# Nanobody substitutions against a YopX domain protein

The target is the YopX protein domain-containing protein from *Phragmitibacter flavus*.

Target sequence: MQRSKQTFIPKMTSFSPKSTKYLQVGHFWMIPIDDRRCACGVVLALVKNGDGKLDSRSFLAGLVDWTGRTVPDEDSIQGRRIVVERFTHIKTIQMSGGEVIGKVEPWWDRSSEISKDDSIPSAGYNVLTILAKKLAST

Starting nanobody, numbered sequentially along the chain: QVQLQESGGGLVQPGGSLRLSCAASGSDISFHDMGWYRQVPGKERELVATIYFEGQTSFADSARGRFTISRGNAKNTVYLQMNNLKPEDTAVYYCWSKLVLVPDGKTWGQGTQVTVSS

The predicted pose of the binder on its target:
């Protein structure tokens, strides 16, 4: 009997992007905290460089005010506060141990493509994971 | 709650240097963004420098290249090194602290006066 396979339609195939050309605003990924819990990162905006083209390596990432014992999904994260934002490298998704696993409709009020702005810090690969662990300990 | 105590202000000639200290007590600052504002009487406070909890720094244009900000983990203290001081740097300098992930305002100290005058 193949009823479960025939009726199951995955919402999105997960992927590990090598370039921001595969990202869209609202894509989200799992950030493992420990062997039982995770947090959620989200693409808040894509970055334009000085020639007006998309920066192929950098994007604006957010950390969602959510932790859970299951992978994040649209229903669990939609509308929650974005507790930190950072410009970061595309490898942050892979280096945090995750892949893009879904997409939300943005609830934040921000242009989908932006230039880098000194008022928002840049972050290395580990900053969102460090903050995710702090979020879970509260 | 974190309490902040600034020190290191004083009178200095143009071109001189000062190092301000901001000693924190009541909480460990390892998950705090820290920084400095300054205020000239009758004007709004101006953000001077920020050190984020992970170590990234940012500076106002007026301070860039002349000031550095650092964190002394063992002393729970943040420092502002001010070089090549100018009369327009004269102000009260306030340290501030913001616990990451928590919304709303900064905690700040009582301030320390910096006067740059020949």
């Amino acid at each position: 009997m193949q009823r479960s396979k025939q009726t199951f339609i995955p919402k999105m195939t997960s992927f590990s992007p090598k370039s921001t050309k595969y990202l869209q605003v609202g894509h989200f990924w799992m950030i493992p905290i420990d062997d039982r819990r995770c947090a959620c990162g989200v693409v808040l905006a894509l970055v334009k460089n000085g020639d007006g083209k998309l920066d192929s390596r950098s994007f604006l990432a957010g950390l969602v005010d959510w932790t859970g014992r299951t992978v994040p999904d649209e229903d669990s994260i939609q509308g929650r506060r974005i507790v930190v934002e950072r410009f970061t490298h595309i490898k942050t998704i892979q280096m945090s141990g995750g892949e893009v696993i879904g997409k939300v409709e943005p609830w934040w009020d921000r242009s989908s493509e932006i230039s880098k702005d000194d008022s928002i810090p840049s972050a290395g690969y580990n900053v969102l994971t460090i903050l995710a662990k702090k979020l879970a300990s509260t | 709650q974190v309490q902040l105590q600034e020190s290191g202000g004083g009178l200095v000639q143009p071109g001189g240097s000062l190092r301000l200290s901001c000693a924190a007590s009541g909480s460990d600052i390892s998950f705090h963004d820290m920084g400095w504002y300054r205020q000239v009487p009758g004007k709004e406070r101006e953000l001077v420098a920020t050190i984020y909890f992970e170590g990234q720094t940012s500076f106002a244009d007026s301070a860039r290249g002349r000031f550095t900000i650092s964190r002394g983990n063992a002393k729970n203290t943040v420092y502002l090194q001010m070089n090549n001081l100018k009369p327009e740097d004269t102000a009260v300098y306030y340290c501030w602290s913001k616990l990451v992930l928590v919304p709303d305002g900064k905690t700040w100290g009582q301030g320390t006066q910096v006067t740059v005058s020949s």

All structures and binding outcomes here are computational predictions, not measurements.

## S58R

S58R leaves predicted affinity about where it was. The serine, in the nanobody's CDR2, only grazes target D118, whereas arginine rests against that residue and hydrogen-bonds to its backbone. Binder F31 also picks up target L131. The added contacts bring no clear benefit, so the starting sequence remains the best design so far.

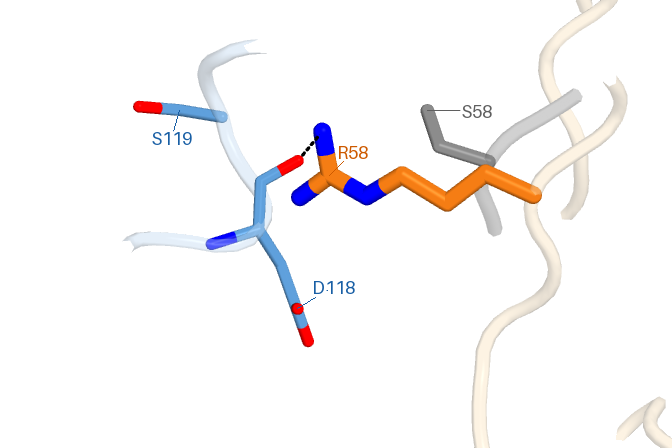
S58R near target D118 and S119, with the old side chain in gray, the new one in orange and target residues in blue. These views use one predicted model apiece and draw its polar contacts as dashes; the description keeps to bonds found in a majority of the models.

## L101D

L101D is predicted to weaken binding. This CDR3 leucine lies against target V83, L131, K134 and L135 and makes a backbone hydrogen bond to R81. The aspartate mutant cannot be placed reliably. Burying a carboxylate in this largely hydrophobic patch probably costs more than the nearby lysine can repay, and leucine stays.

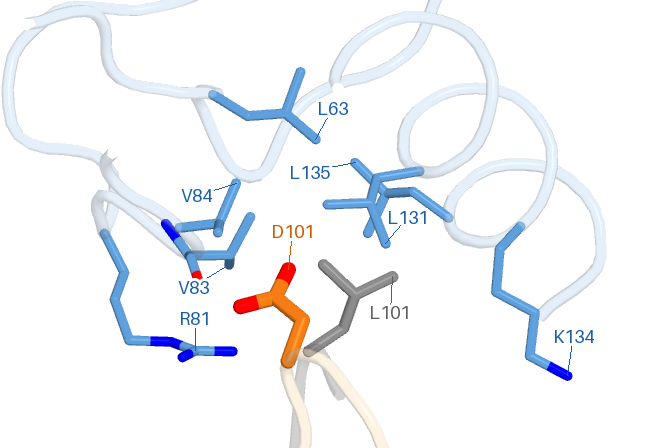
L101D laid onto the earlier design's pose, with target residues including V83, L131, K134 and L135.

## F31Y

With F31Y, the modelled interface deteriorates. The CDR1 phenylalanine sits against I130 and K134 on a target helix, while the tyrosine's position is uncertain. The only chemical difference is a hydroxyl, which may lack room or a hydrogen-bond partner here. F31 is kept.

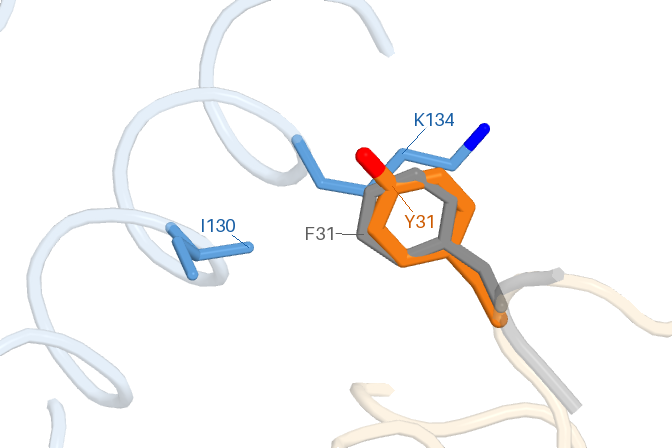
F31Y beside target I130 and K134.

## V102R

V102R makes no appreciable difference to predicted binding. Neither valine nor arginine keeps a consistent contact with the target from this CDR3 position, which may be why such a different side chain is tolerated. Binder Q56 gains a contact with target S122, but the substitution is not carried forward.

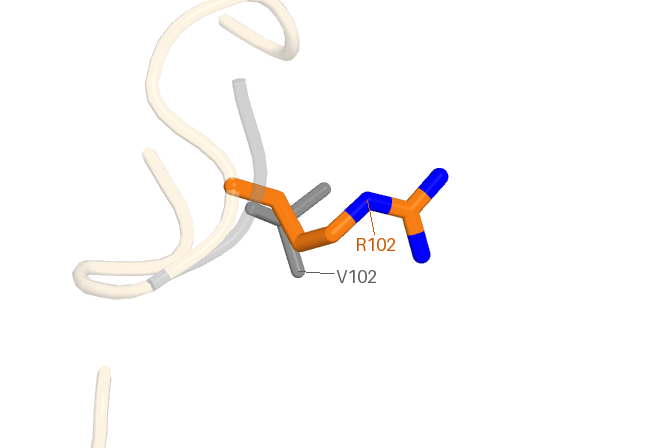
V102R, with no target residue close enough to be drawn.

## P103G

Predicted affinity falls with P103G. The proline leans against target R81, and the glycine mutant has no dependable binding geometry. Glycine removes the ring and frees the backbone, so the cost could come from lost contact, a floppier CDR3 or both. Proline stays.

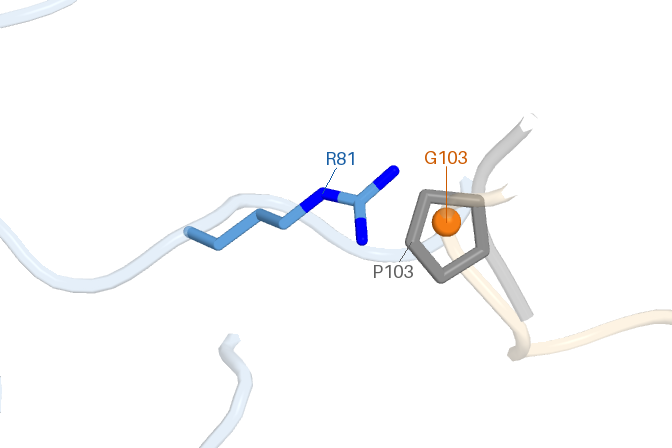
P103G next to target R81.

## F53I

The modelled interaction gets weaker with F53I, and it is dropped. In CDR2, F53 covers the hydrophobic helix face formed by target V127, I130 and L131. The mutant's contacts are uncertain, but a shorter, beta-branched side chain plausibly cannot span that surface as a flat ring does.

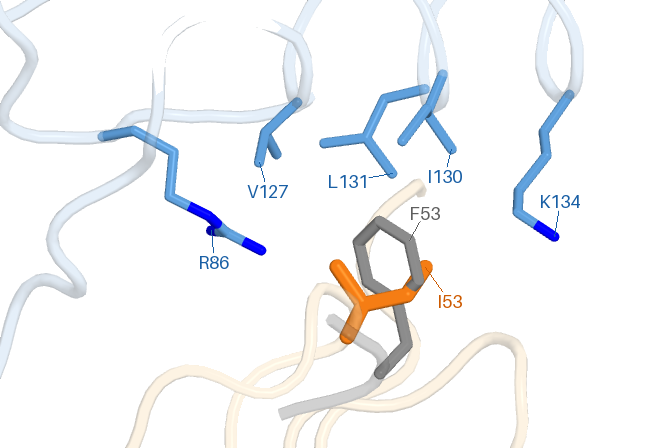
F53I with target R86, V127, I130, L131 and K134.

## F53L

F53L also lowers predicted affinity. Leucine avoids beta-branching, yet no well-defined arrangement replaces the ring's contacts with target V127, I130 and L131. The two aliphatic mutants suggest that hydrophobicity alone is not enough, and that the ring's size or shape matters. F53 is retained.

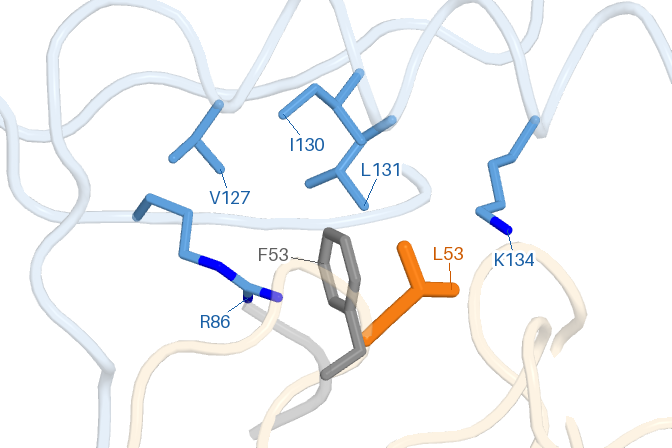
F53L with target R86, V127, I130, L131 and K134.

## F53L/P103F

Together, F53L/P103F are predicted to weaken binding. They replace both the ring on the target helix and the proline against target R81, and neither new side chain can be located with confidence. Since F53L is unfavorable alone, this says little about P103F beyond its failure to rescue the loss. The starting sequence is still the best design so far.

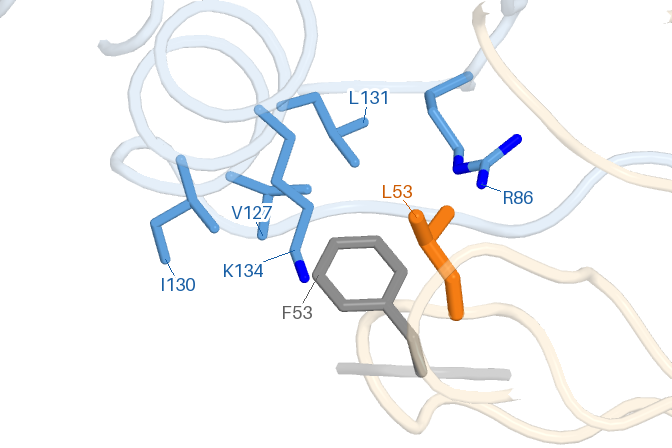
The F53L site of the double mutant, with target residues including V127, I130 and L131.

## L101V

With L101V, the modelled interface improves, and this mutant becomes the best design so far. Valine keeps the contacts with target L131, K134 and L135 but gives up V83 and the backbone hydrogen bond to R81. Its CDR3 neighbors take up those partners: P103 now reaches target V83, and D104 forms a salt bridge with target R81. Elsewhere, binder E54 loses contact with target V127.

A smaller side chain that is still hydrophobic, unlike aspartate, may let the loop settle more favorably. It pays to look beyond the substituted residue, whose own contacts shrink here.

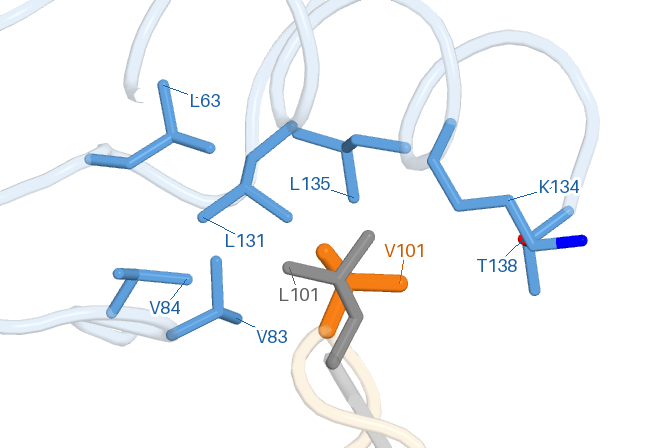
L101V among target residues including V83, L131, K134 and L135.

## V100W

Predicted affinity falls sharply with V100W. The valine touches target L131, and the tryptophan mutant has no trustworthy placement. The indole is probably too large for the space and may disturb the adjoining CDR3 contacts. V100 stays.

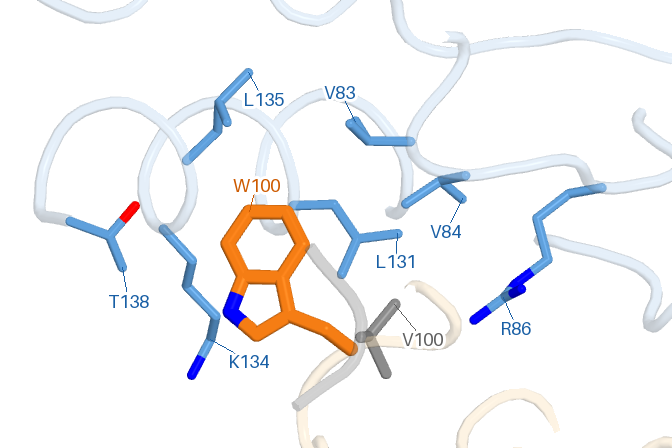
V100W with target residues including V84, R86 and L131.

## Y52W/S58R

Y52W/S58R is predicted to strengthen binding greatly, and both substitutions join L101V in the best design so far. Beforehand, binder Y52 lies against target P121 and hydrogen-bonds to the backbone of S119, while binder S58 hydrogen-bonds to the backbone of target D118. Afterward those bonds are gone. W52 rests on both S119 and P121, and R58 lies along D118 and S119, forming a salt bridge with D118.

A broader ring and a complementary charge seem to suit this target loop. S58R alone was neutral in the starting sequence, but Y52W is not tested alone, so the gain belongs to the pair.

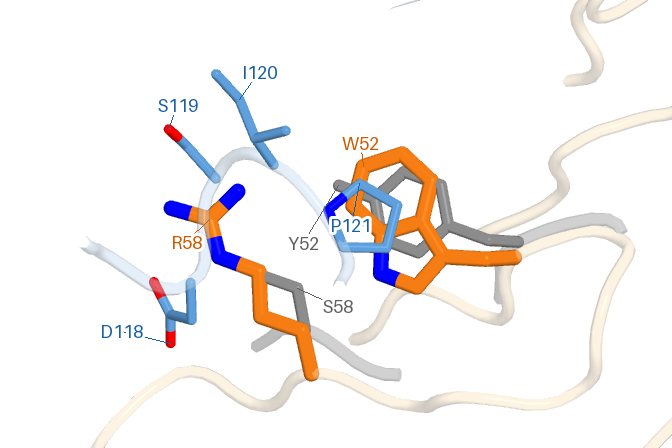
Y52W/S58R beside target D118, S119, I120 and P121.

## Q56Y

The modelled interaction gets much weaker with Q56Y. Glutamine contacts target P121 and hydrogen-bonds to the backbone of S122, whereas tyrosine merely brushes S122. The rigid ring apparently cannot put a polar group where the flexible amide does, and Q56 is kept.

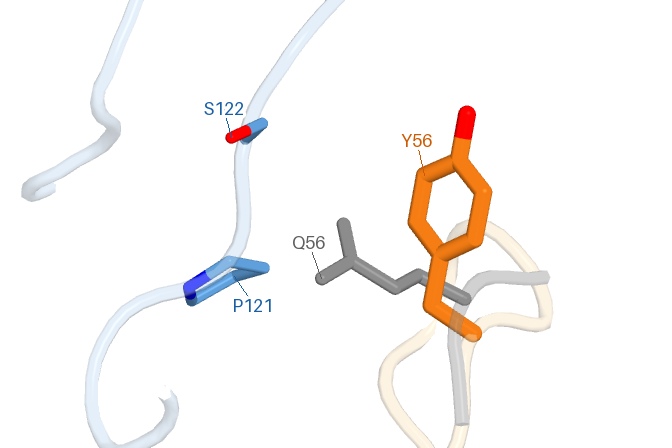
Q56Y near target P121 and S122.

## D33W/P103W

D33W/P103W makes the modelled interface deteriorate severely, and neither substitution is kept. In the best design so far, binder D33 forms a salt bridge with target R86, and binder P103 sits against target R81 and V83. Where the tryptophans would lie is unclear. Losing the charge pair, losing proline's constraint and adding bulk could all contribute, and this mutant cannot separate them.

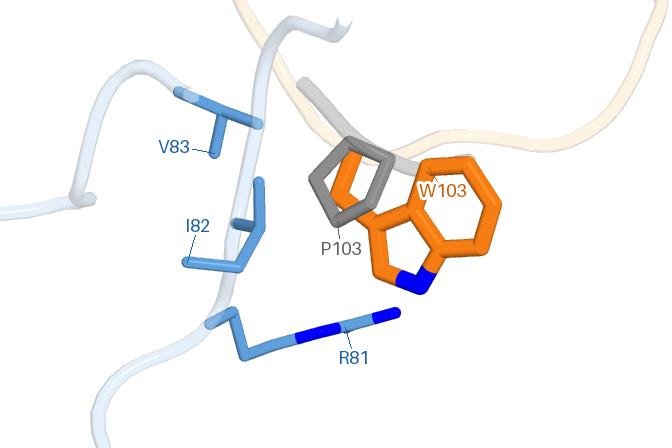
P103W from the double mutant laid onto the earlier design's pose, with target R81, I82 and V83.

## G105S

Predicted affinity rises with G105S, which is added to the best design so far. Neither glycine nor serine holds a steady contact with the target, and the one gain is elsewhere, between binder F53 and target I130. Serine might restrict the flexibility of CDR3, but the local contacts do not explain the result.

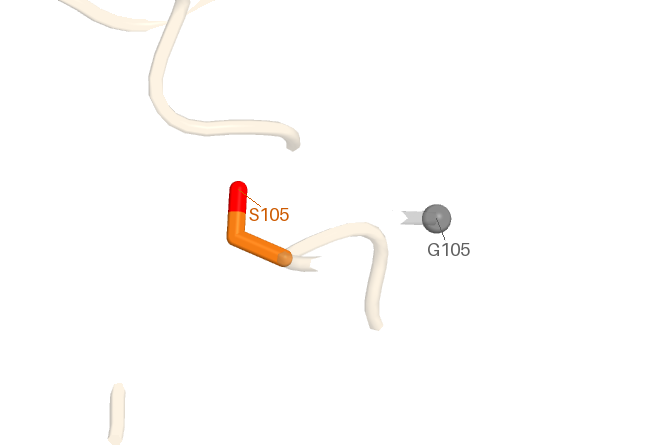
G105S with the old binder laid onto the new pose and no target residue near enough to be drawn.

## F53Y

F53Y leaves the modelled interaction essentially as strong as before and is not adopted. Phenylalanine contacts target I130 and L131 in this background, while tyrosine contacts V127 and L131. Tolerance of tyrosine, set against the earlier losses with isoleucine and leucine, supports the idea that this helix face prefers an aromatic ring.

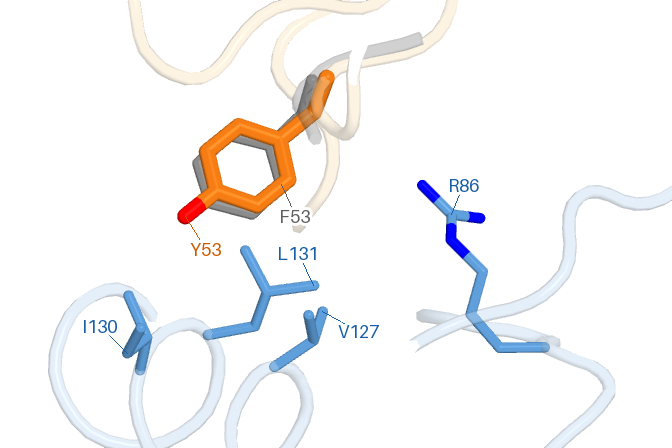
F53Y with target R86, V127, I130 and L131.

## R58S/V101L

The double reversion R58S/V101L is predicted to weaken binding. Serine loses the salt bridge to target D118 and the contact with S119, leaving only a glancing touch on D118. Leucine still meets target L131, K134 and L135.

Elsewhere, binder F53 gains target V127, but binder D33 loses its salt bridge to target R86, binder E54 no longer nestles against that arginine, and binder V100 loses target V84. Either reversion could be responsible, and R58 and V101 both stay.

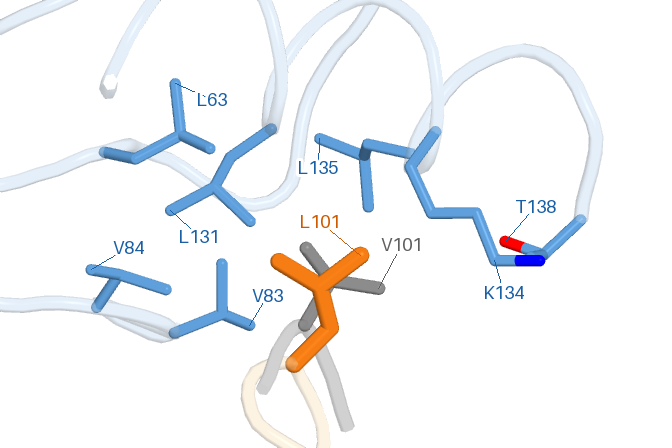
The V101L site of the double mutant, with target residues including V84, L131, K134 and L135.

## E54D

Predicted affinity holds roughly steady with E54D, so the best design so far keeps glutamate. E54 lies against target R86 and V127 and forms a salt bridge with R86, while the shorter aspartate only skims S122 and V127. Binder D33 also loses its bridge to R86, binder V100 loses target V84, and binder F53 trades target I130 for V127. The contacts do not explain why these losses cost so little, which cautions against treating every modelled salt bridge as essential.

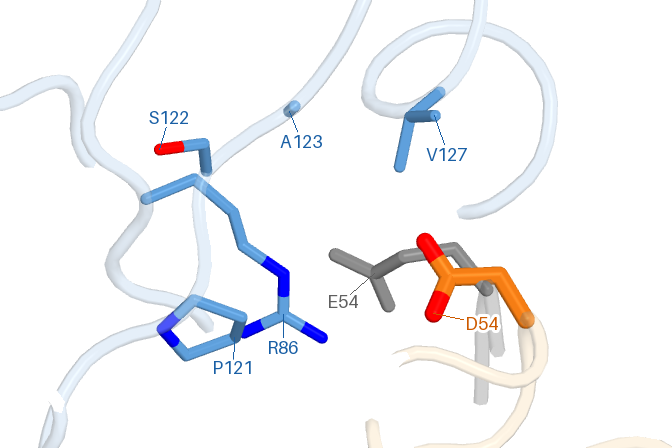
E54D with target residues including R86, S122 and V127.

## R58T

With R58T, the modelled interaction gets weaker. Threonine still touches target D118, but it cannot form the salt bridge and does not reach S119. This single substitution suggests that arginine's charge, length or both matter in this background, even though it gave no advantage over serine at the start. R58 is retained.

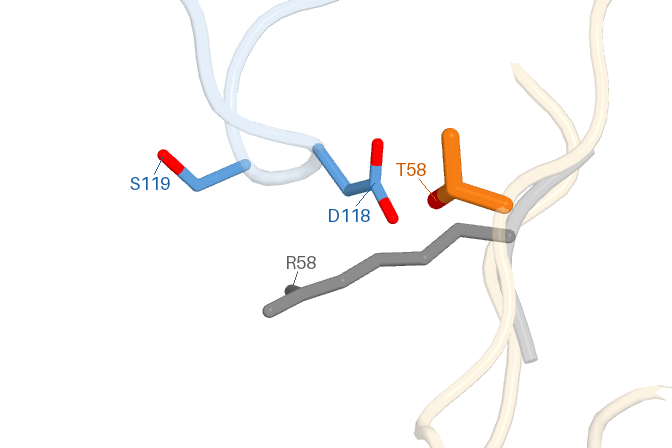
R58T beside target D118 and S119.

## The resulting design and what the target wants

The best design overall is Y52W/S58R/L101V/G105S. It is predicted to bind far more strongly than the starting nanobody, and its interface is modelled with confidence.

Final sequence: QVQLQESGGGLVQPGGSLRLSCAASGSDISFHDMGWYRQVPGKERELVATIWFEGQTRFADSARGRFTISRGNAKNTVYLQMNNLKPEDTAVYYCWSKLVVVPDSKTWGQGTQVTVSS

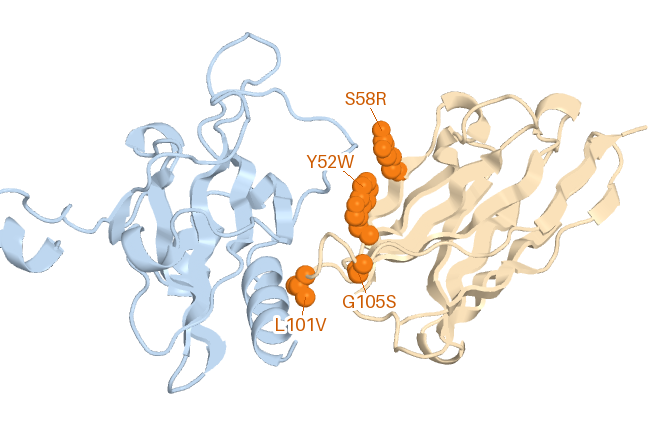
The whole final complex, with the target in pale blue, the binder in pale orange and side chains that differ from the start as orange spheres.

Along the target helix from V127 to L135, the predictions favor hydrophobic side chains of well-matched size. That means phenylalanine at binder position 31, phenylalanine or tyrosine at 53, and compact valines at 100 and 101.

At the target loop from D118 to S122, they favor binder W52 together with R58, which supply a broad ring against S119 and P121 and a long, positive side chain for D118. Binder Q56 adds an amide that reaches the backbone of target S122.

The target's arginines are met by acidic binder residues, D104 for R81 and both D33 and E54 for R86, although the R86 salt bridges appear dispensable in the E54D mutant. In CDR3, the predictions favor proline at 103, against target R81 and V83, and serine over glycine at 105, for reasons that remain unclear. Position 102 tolerates arginine.

The predictions argue against aliphatic replacements at binder position 53, tyrosine at 31 or 56, a negative charge at 101, glycine at 103, and threonine at 58 once W52 is present. Extra bulk needs particular care: the largest predicted losses come from V100W, Q56Y and the D33W/P103W pair, all of which put large rings where smaller residues already engage the target.